Substitutions in a minibinder against a FabA/FabZ dehydratase

The target is beta-hydroxyacyl-(acyl-carrier-protein) dehydratase FabA/FabZ from Spirochaetales.

Target sequence: MSQYRTPQELLPHRPPFLFVDGLDEVSPGKVVGHKTFGEDEFFFAGHFPSYPVVPGVILVETMAQCGGAGLVEAGIYPPGVIFFLATVDKVKFRHQVRPGDTVVMTVHDEKLSNRIIRQRGILEVGGKLAVEATWMCIISDGASITAQQGNRKGNRI

Starting binder: ESIDDEAERVAQKIAQFKSKEDAVDYLMEKYGDKVSKKALNRAFDYARKNFDKKKFYEALIYIASYILVNDSNDDDDALLNILQQIDQ

The two are predicted to dock like this:
């Protein structure tokens, strides 16, 4: 189970907005990962106080983070690359994910480039299909973004 | 040929046209199942107004990359929105 790097080594995301606990399979064009949503996730208090459930948008983010982690683990992009969601399409929410649930994400690479990627994925809970989606990301170099922000702040004329 | 090599080749080709209309016609003939004419016109108009000469070619590579990565022609706004994000 630990043959893969940790999500924190692969992704720029950090708690409380890191939703991949680990990768289970990385093969050509495919990644499988998992996440357990503990009762202490920040969104349960507000979504919803009387009926805690993982928001659908967080489940889409979960799949996208898994897809990004897989690409870095496969050596296609270096650690520190930021994946910005540009589109999310063909989204279906079929089952709820509740506190304590463990989800499994399976993501396939449809088309990859240095600038834009398209992936599709599913998210399962208890062997049931809970979410499916297709998305595009813009690829950004985290080092470039950091350098640009530092230059603006340090540039006083 | 990788997607990145094809995107560079397509960007080089469309940069050679003297008019937007000719570039759009070329792309629609080859890639009309991946992008709409409306999306292309909006993208080229935006790029010409908002990207300087050094960065305009990079915008063409993003246009080509979108076309090669996308799987339908039914979203007239996505390409423009991508260009707006990279313009920042």
């Amino acid at each position: 189970m630990s043959q893969y790097r940790t999500p924190q080594e692969l992704l720029p995301h950090r708690p409380p907005f890191l939703f991949v606990d680990g990768l289970d399979e990385v093969s050509p064009g495919k990644v499988v990962g998992h996440k357990t949503f503990g009762e202490d996730e920040f969104f349960f208090a507000g979504h919803f106080p009387s009926y805690p459930v993982v928001p659908g948008v967080i489940l889409v983010e979960t799949m996208a983070q898994c897809g990004g982690a897989g690409l870095v683990e496969a050596g296609i992009y270096p650690p520190g690359v930021i994946f910005f969601l540009a589109t999310v399409d063909k989204v279906k929410f079929r089952h709820q994910v509740r506190p304590g649930d463990t989800v499994v994400m399976t993501v396939h690479d449809e088309k990859l480039s240095n600038r834009i990627i398209r992936q599709r994925g599913i998210l399962e809970v208890g062997g049931k299909l809970a979410v499916e989606a297709t998305w595009m990301c813009i690829i950004s170099d985290g080092a470039s973004i950091t350098a640009q922000q530092g230059n603006r702040k340090g540039n006083r004329i | 040929e990788s997607i990145d090599d094809e995107a560079e080749r397509v960007a080089q080709k469309i940069a050679q046209f003297k008019s937007k209309e000719d570039a759009v016609d070329y792309l629609m003939e080859k890639y009309g199942d991946k992008v709409s004419k409306k999306a292309l016109n909006r993208a080229f108009d935006y790029a010409r107004k908002n990207f300087d000469k050094k960065k305009f070619y990079e915008a063409l590579i993003y246009i080509a990359s979108y076309i090669l990565v996308n799987d339908s022609n039914d979203d007239d706004d996505a390409l423009l929105n991508i260009l707006q994000q990279i313009d920042q």

Every structure and every effect on binding described here is computed, not measured.

Do p.Tyr62Asp and p.Val69Pro together impair binding of the starting design? Yes, predicted binding is severely impaired, so the start remains the current lead. In binder helix 4, Tyr62 lies against target Arg115 and Ile116, while Val69 nestles among target Lys111, Ile116, Ile117, Arg118 and Met136, its backbone hydrogen-bonded to Arg118. The mutant cannot be placed reliably. Proline may distort the helix, and aspartate lacks tyrosine's broad packing surface.

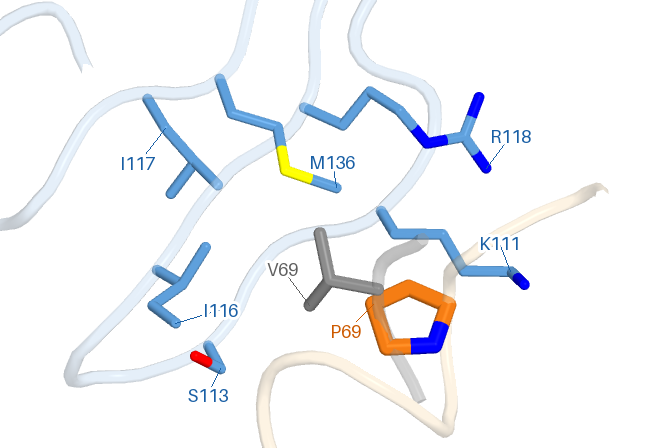
The p.Val69Pro site on the earlier pose, with the old side chain gray, the new one orange, and target residues including Ile116, Arg118 and Met136 blue. Throughout, dashed lines are the polar contacts of just the one model drawn; some don't hold up in repeat predictions, and the text doesn't count them.

Up, down or flat: how does p.Glu58Thr with p.Ile82Met affect binding? Down, by prediction. In helix 4, Thr58 gives up the glutamate's salt bridge to target Arg115. In helix 5, Ile82 touches target Ala86, Ile116 and Ile138, whereas the more flexible Met82 keeps only Ile138. The pose also shifts, and either substitution could be responsible.

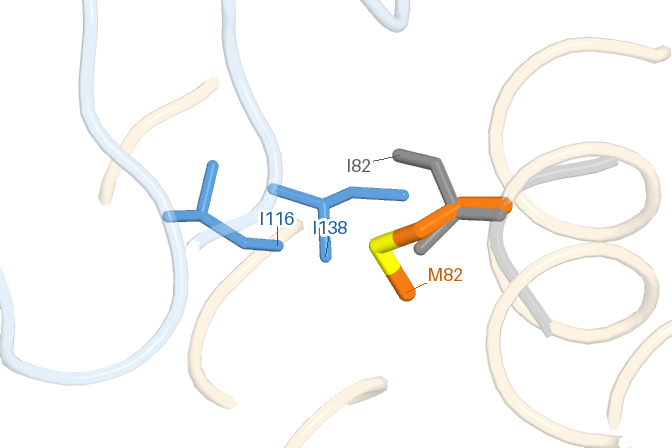
The p.Ile82Met site beside target Ile116 and Ile138.

Is p.Ser19Thr with p.Ile61Leu positive, negative or null for affinity? Positive, as modelled, and this mutant becomes the current lead. Binder loop position 19 has no consistent target contact with either side chain, and position 61 in helix 4 rests on target Arg115 with both. The pose shifts, but these contacts do not explain the gain. Leucine's greater preference for helices may contribute.

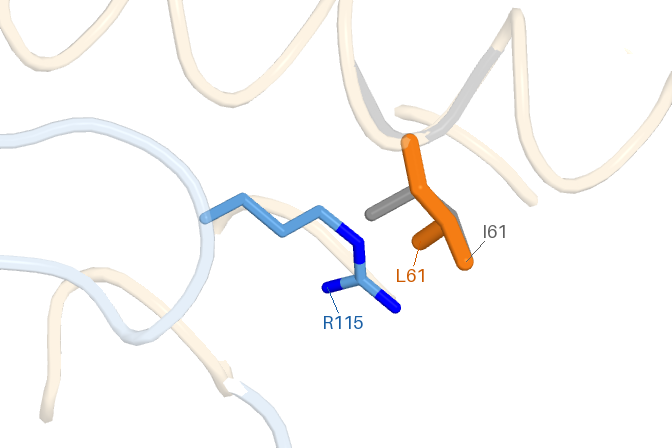
The p.Ile61Leu site beside target Arg115.

In which direction do p.Asp4Tyr and p.Tyr66Phe push binding? Steeply downward, in the prediction. Asp4 in helix 1 sits against target Ser113 and Asn114, hydrogen-bonding to the latter's backbone. Tyr4 bonds instead to the backbone of target Ile76 and touches Tyr77, Asn114 and Ile145. Phe66 in helix 4 keeps target Met136 and adds Ile116. Other contacts appear too, but binder Ile3 leaves target Lys111 and binder Ile86 leaves target Ile138, so the new interactions may come at the cost of a better fit.

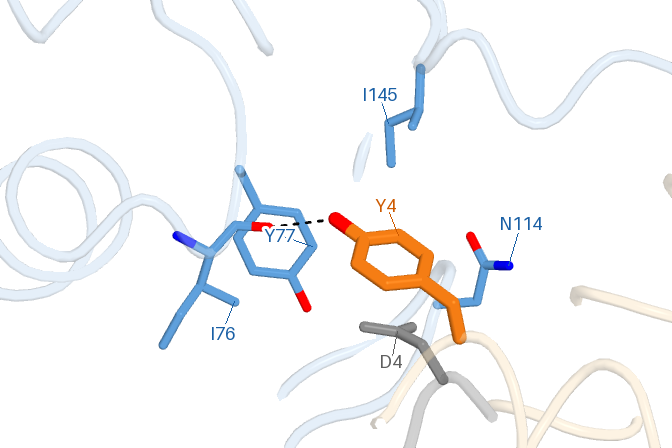
The p.Asp4Tyr site with target Ile76, Tyr77, Asn114 and Ile145.

Can you tell whether p.Glu1Ser, p.Asp4Pro, p.Leu61Ile and p.Asn70Phe together damage the interface? Yes, predicted binding suffers badly, and no dependable pose emerges. Binder Glu1 has no regular partner, but Asp4 engages target Asn114, Leu61 meets target Arg115, and loop residue Asn70 touches target Met136. Proline removes a small polar side chain and phenylalanine adds bulk, both plausible costs that cannot be separated from the reversion at position 61.

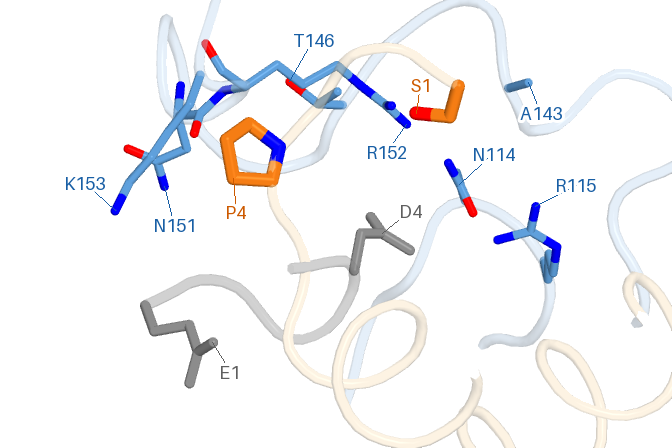
The p.Asp4Pro and p.Glu1Ser sites on the earlier pose, with target residues including Asn114, Arg115 and Arg152.

Would a mutant carrying p.Glu1Asp, p.Asp4Gly, p.Val69Ile and p.Ile82Leu outcompete the current lead? No, it is expected to lose by a wide margin, and its placement is uncertain. Glycine removes the side chain beside target Ser113 and Asn114 and may loosen helix 1. The other substitutions look conservative, yet Ile69 adds a carbon in a closely surrounded spot, and Leu82 changes the branching next to target Ile138.

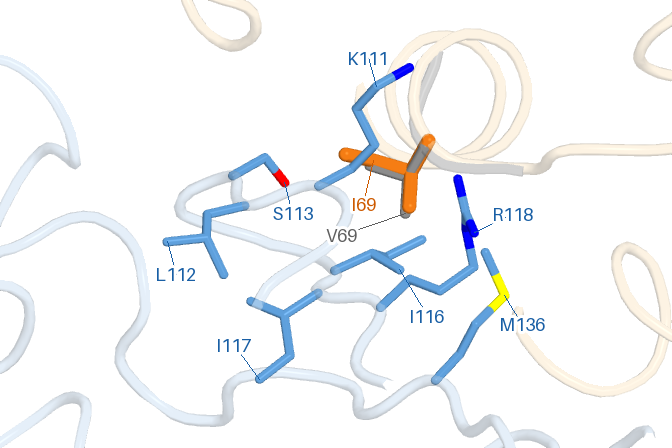
The p.Val69Ile site on the earlier pose, with target residues including Lys111, Ile116, Arg118 and Met136.

Do p.Ser2Thr and p.Asn70Glu impair binding? Yes, modelled binding weakens. Binder position 2 stays clear of the target, and Glu70 touches target Met136 just as asparagine does. However, binder Val69 loses that methionine, and binder Ile86 loses target Ile138. The cost may therefore lie in looser hydrophobic packing beyond the substituted loop residues.

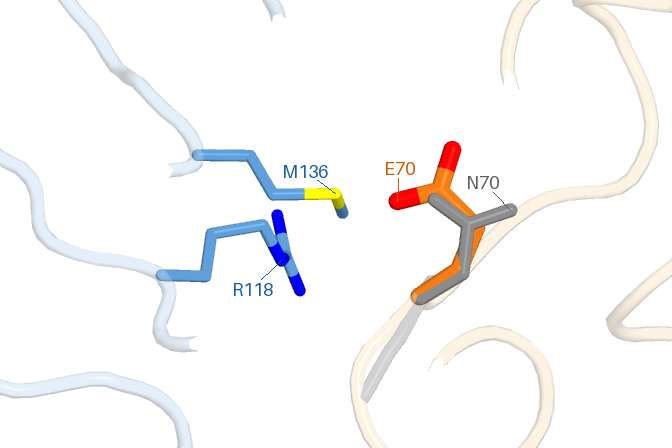
The p.Asn70Glu site beside target Arg118 and Met136.

Is binding up, down or flat with p.Ile3Met, p.Asp4Arg, p.Asp5Tyr and p.Leu61Tyr? Far down, as computed, with no trustworthy pose. In helix 1, Ile3 leans on target Lys111 and Ser113 and Asp4 on Ser113 and Asn114, while Asp5 has no lasting contact. Arg4 reverses the charge near target Lys111 and Arg115, so repulsion is plausible, although the larger Tyr61 could also fit poorly against that arginine.

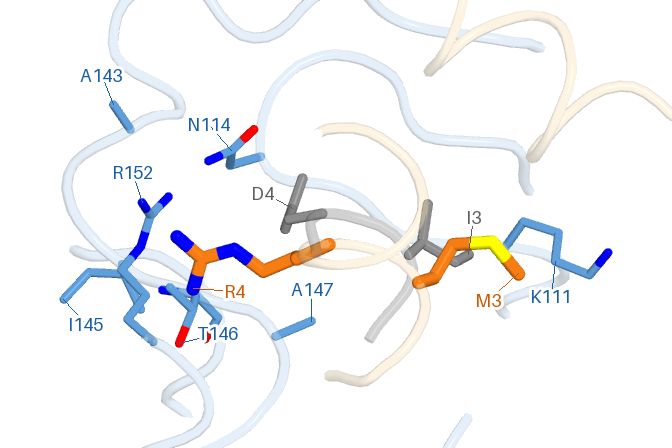
The p.Asp4Arg and p.Ile3Met sites on the earlier pose, with target residues including Lys111, Asn114 and Arg152.

Would you rate p.Ile3Gln with p.Val69Tyr as positive, negative or null for affinity? Strongly negative, by prediction, and the bound arrangement is unresolved. Glutamine puts a polar amide where isoleucine meets target Lys111 and Ser113. Tyrosine brings a large ring to the space valine occupies beside target Ile116, Arg118 and Met136, where it may not fit.

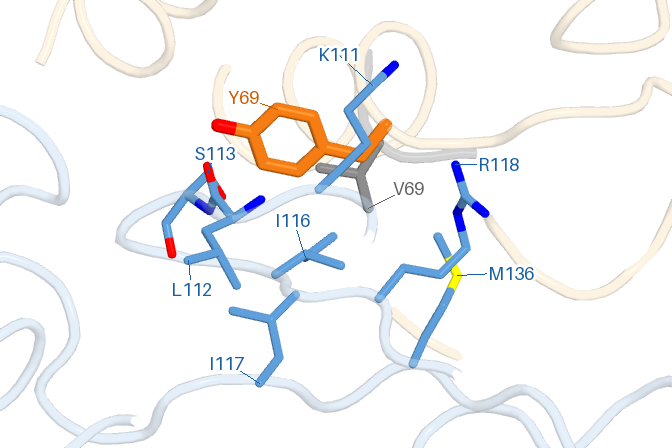
The p.Val69Tyr site on the earlier pose, with target residues including Lys111, Ile116, Arg118 and Met136.

Which way do p.Val69Trp and p.Gln85Asn move binding? Sharply downward, as modelled, again without a reliable pose. Asn85 shortens a helix 5 side chain that reaches target Ile138, and tryptophan is bulkier still than tyrosine. Proline, isoleucine, tyrosine and tryptophan at binder position 69 all accompany large predicted losses, suggesting a close fit for valine, though none appears alone.

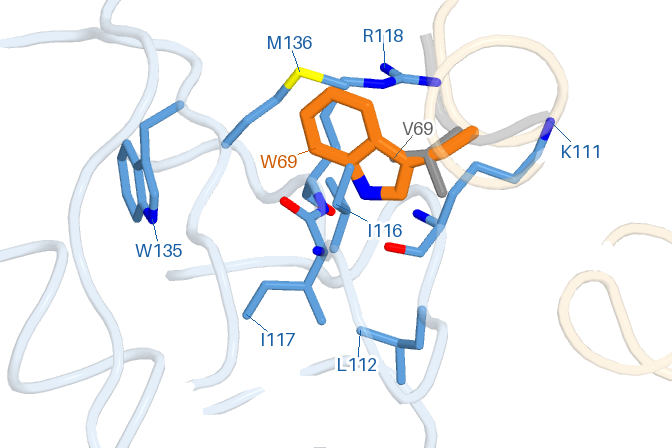
The p.Val69Trp site on the earlier pose, with target residues including Ile116, Arg118, Trp135 and Met136.

Can you say whether p.Glu1Ala and p.Glu58Phe damage the interface? Yes, binding is predicted to suffer. Binder position 1 has no stable contact before or after. Phe58 forfeits the salt bridge to target Arg115 and finds no partner for its ring. As with Thr58, losing the negative charge is a reasonable explanation.

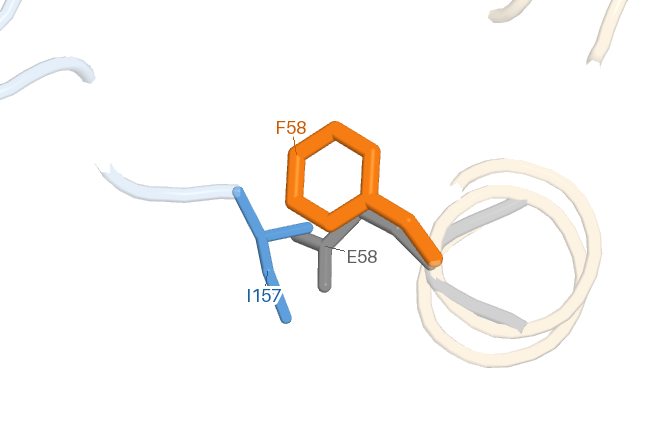
The p.Glu58Phe site with target Ile157.

Would the mutant with p.Tyr62Gln and p.Ile86Val outcompete the current lead? No, it is predicted to lose. Gln62 still touches target Arg115 and Ile116, and Val86 in helix 5 still touches target Ile138, but both offer less nonpolar surface. Binder Ser65 also moves from target Ile116 to Arg115, and binder Val69 parts from target Met136. Thinner hydrophobic packing probably accounts for the decline.

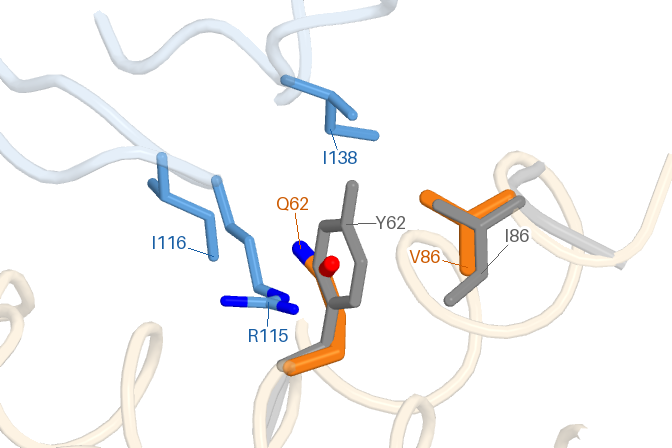
The p.Tyr62Gln and p.Ile86Val sites with target Arg115, Ile116 and Ile138.

Do p.Ser65Thr and p.Gln85Met impair binding? No, predicted binding improves, and both enter the current lead. In helix 4, Ser65 touches only target Ile116, whereas Thr65, with its extra methyl, also reaches Arg115. Met85 keeps target Ile138 and adds Ala86, whose backbone gains a hydrogen bond with binder Asn81. Both substitutions plausibly cover nonpolar surface better. Binder Val69 loses target Ile117 and binder Glu58 loses its salt bridge to target Arg115, so neither contact seems indispensable.

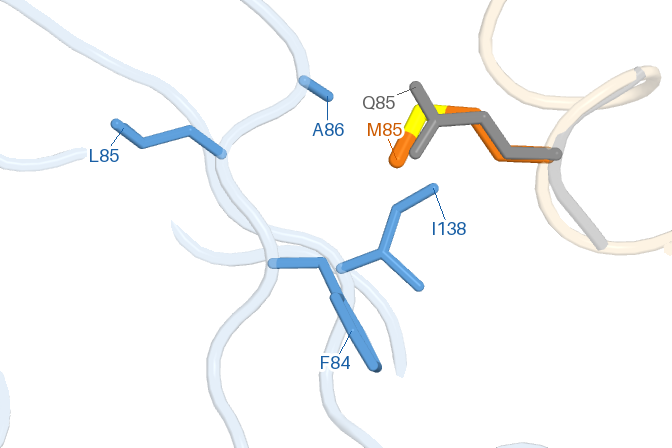
The p.Gln85Met site with target Phe84, Leu85, Ala86 and Ile138.

Up, down or flat: what do p.Glu8Ser and p.Arg48Gln do to binding? About flat, as computed, so the current lead stays. Glu8 in helix 1 only grazes target Arg152, and Ser8 has no firm contact. Arg48 in helix 3 makes backbone-mediated hydrogen bonds with target Arg156 and Ile157 and lies against the latter. Gln48 loses all this, and binder Ala15 releases target Gly154 and Asn155. These contacts with the target's C-terminal tail apparently contribute little.

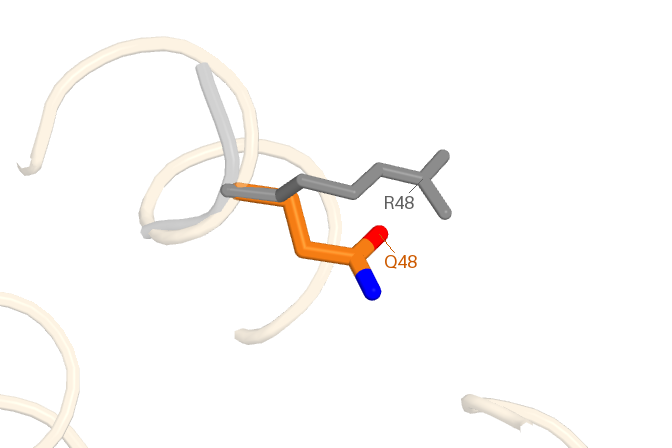
The p.Arg48Gln site, with no target residue near enough to be drawn.

Are p.Ala43Gly, p.Lys53Asp, p.Lys55Arg and p.Asp87Ala together positive, negative or null for affinity? Positive, in the prediction, and all four join the current lead. Binder loop residue Lys53 merely brushes target Arg156, whereas Asp53 forms a salt bridge with it, and binder Ile14 now meets target Ile157. Binder positions 43 in helix 3, 55 in a loop and 87 in helix 5 have no sustained contact either way. The charge reversal is the most visible explanation, but it is not tested alone.

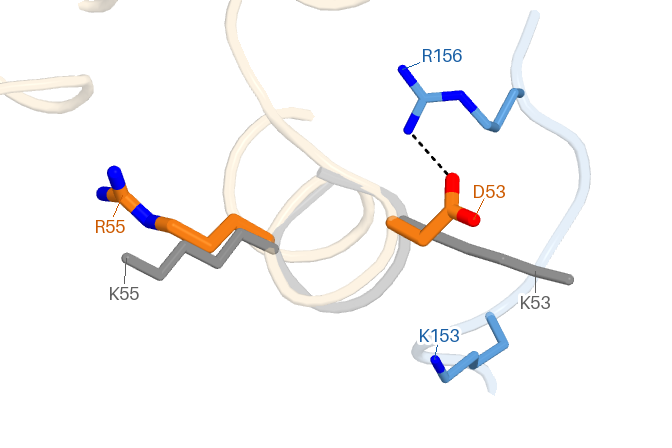
The p.Lys53Asp and p.Lys55Arg sites with target Lys153 and Arg156.

In which direction do p.Phe56Asp and p.Leu61Tyr push binding? Far downward, by prediction. Phe56 in helix 4 lies against target Arg156 and Ile157, and Asp56 holds neither, despite a charge that could complement arginine. Tyr61 still touches target Arg115, but binder Asp4 loses a salt bridge to that residue, and binder Ile14 leaves target Ile157. Lost aromatic packing, crowding by Tyr61 or both may be responsible.

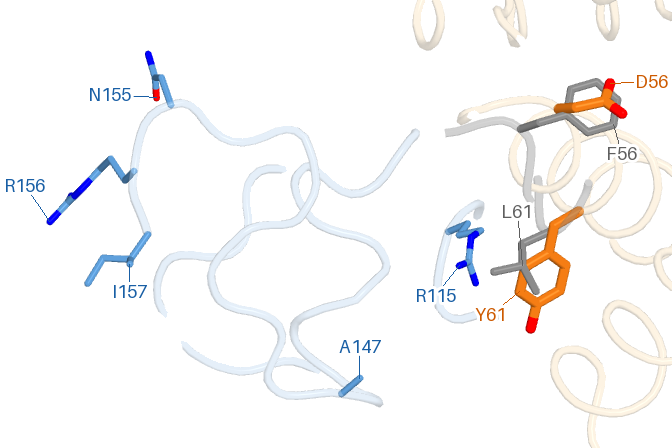
The p.Leu61Tyr and p.Phe56Asp sites with target residues including Arg115, Arg156 and Ile157.

The best design overall carries p.Ser19Thr, p.Ala43Gly, p.Lys53Asp, p.Lys55Arg, p.Ile61Leu, p.Ser65Thr, p.Gln85Met and p.Asp87Ala. Its interface is modelled with confidence, and its predicted binding is far better than that of the start.

Final binder: ESIDDEAERVAQKIAQFKTKEDAVDYLMEKYGDKVSKKALNRGFDYARKNFDDKRFYEALLYIATYILVNDSNDDDDALLNILQMIAQ

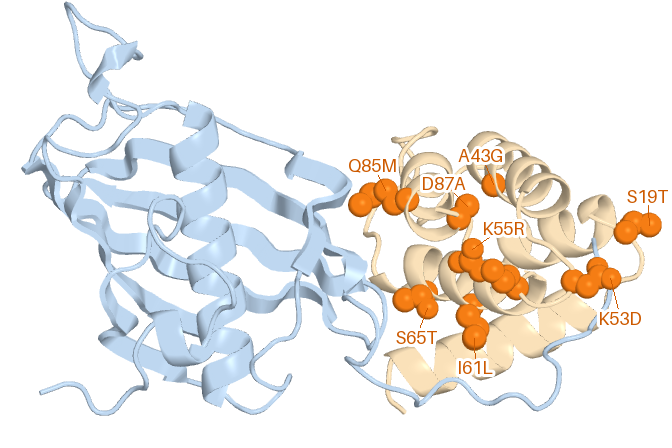
The final complex, with the target pale blue, the binder pale orange and the side chains that differ from the start as orange spheres.

The predictions favor a binder whose helices 4 and 5 cover the target's strand residues Ala86, Ile116, Met136 and Ile138, along with neighboring Arg115. On the binder, that means a compact valine at 69, aromatic Tyr62, moderately sized Leu61 and Thr65, and nonpolar Ile82, Met85 and Ile86. Around this patch they favor acidic binder residues facing basic target residues: Asp4 with Arg115, Asp53 with Arg156, and Asp71, which is never varied, with Lys90 and Arg118. At the target's tail, binder Phe56 and Asp53 appear more useful than the hydrogen bonds of binder Arg48.

The predictions disfavor proline or added bulk at binder position 69, replacing Asp4 or Glu58, tyrosine at 61, and trading the rings at 56 or 62 for polar side chains. Every mutant combines substitutions, so each preference at a single position remains an inference.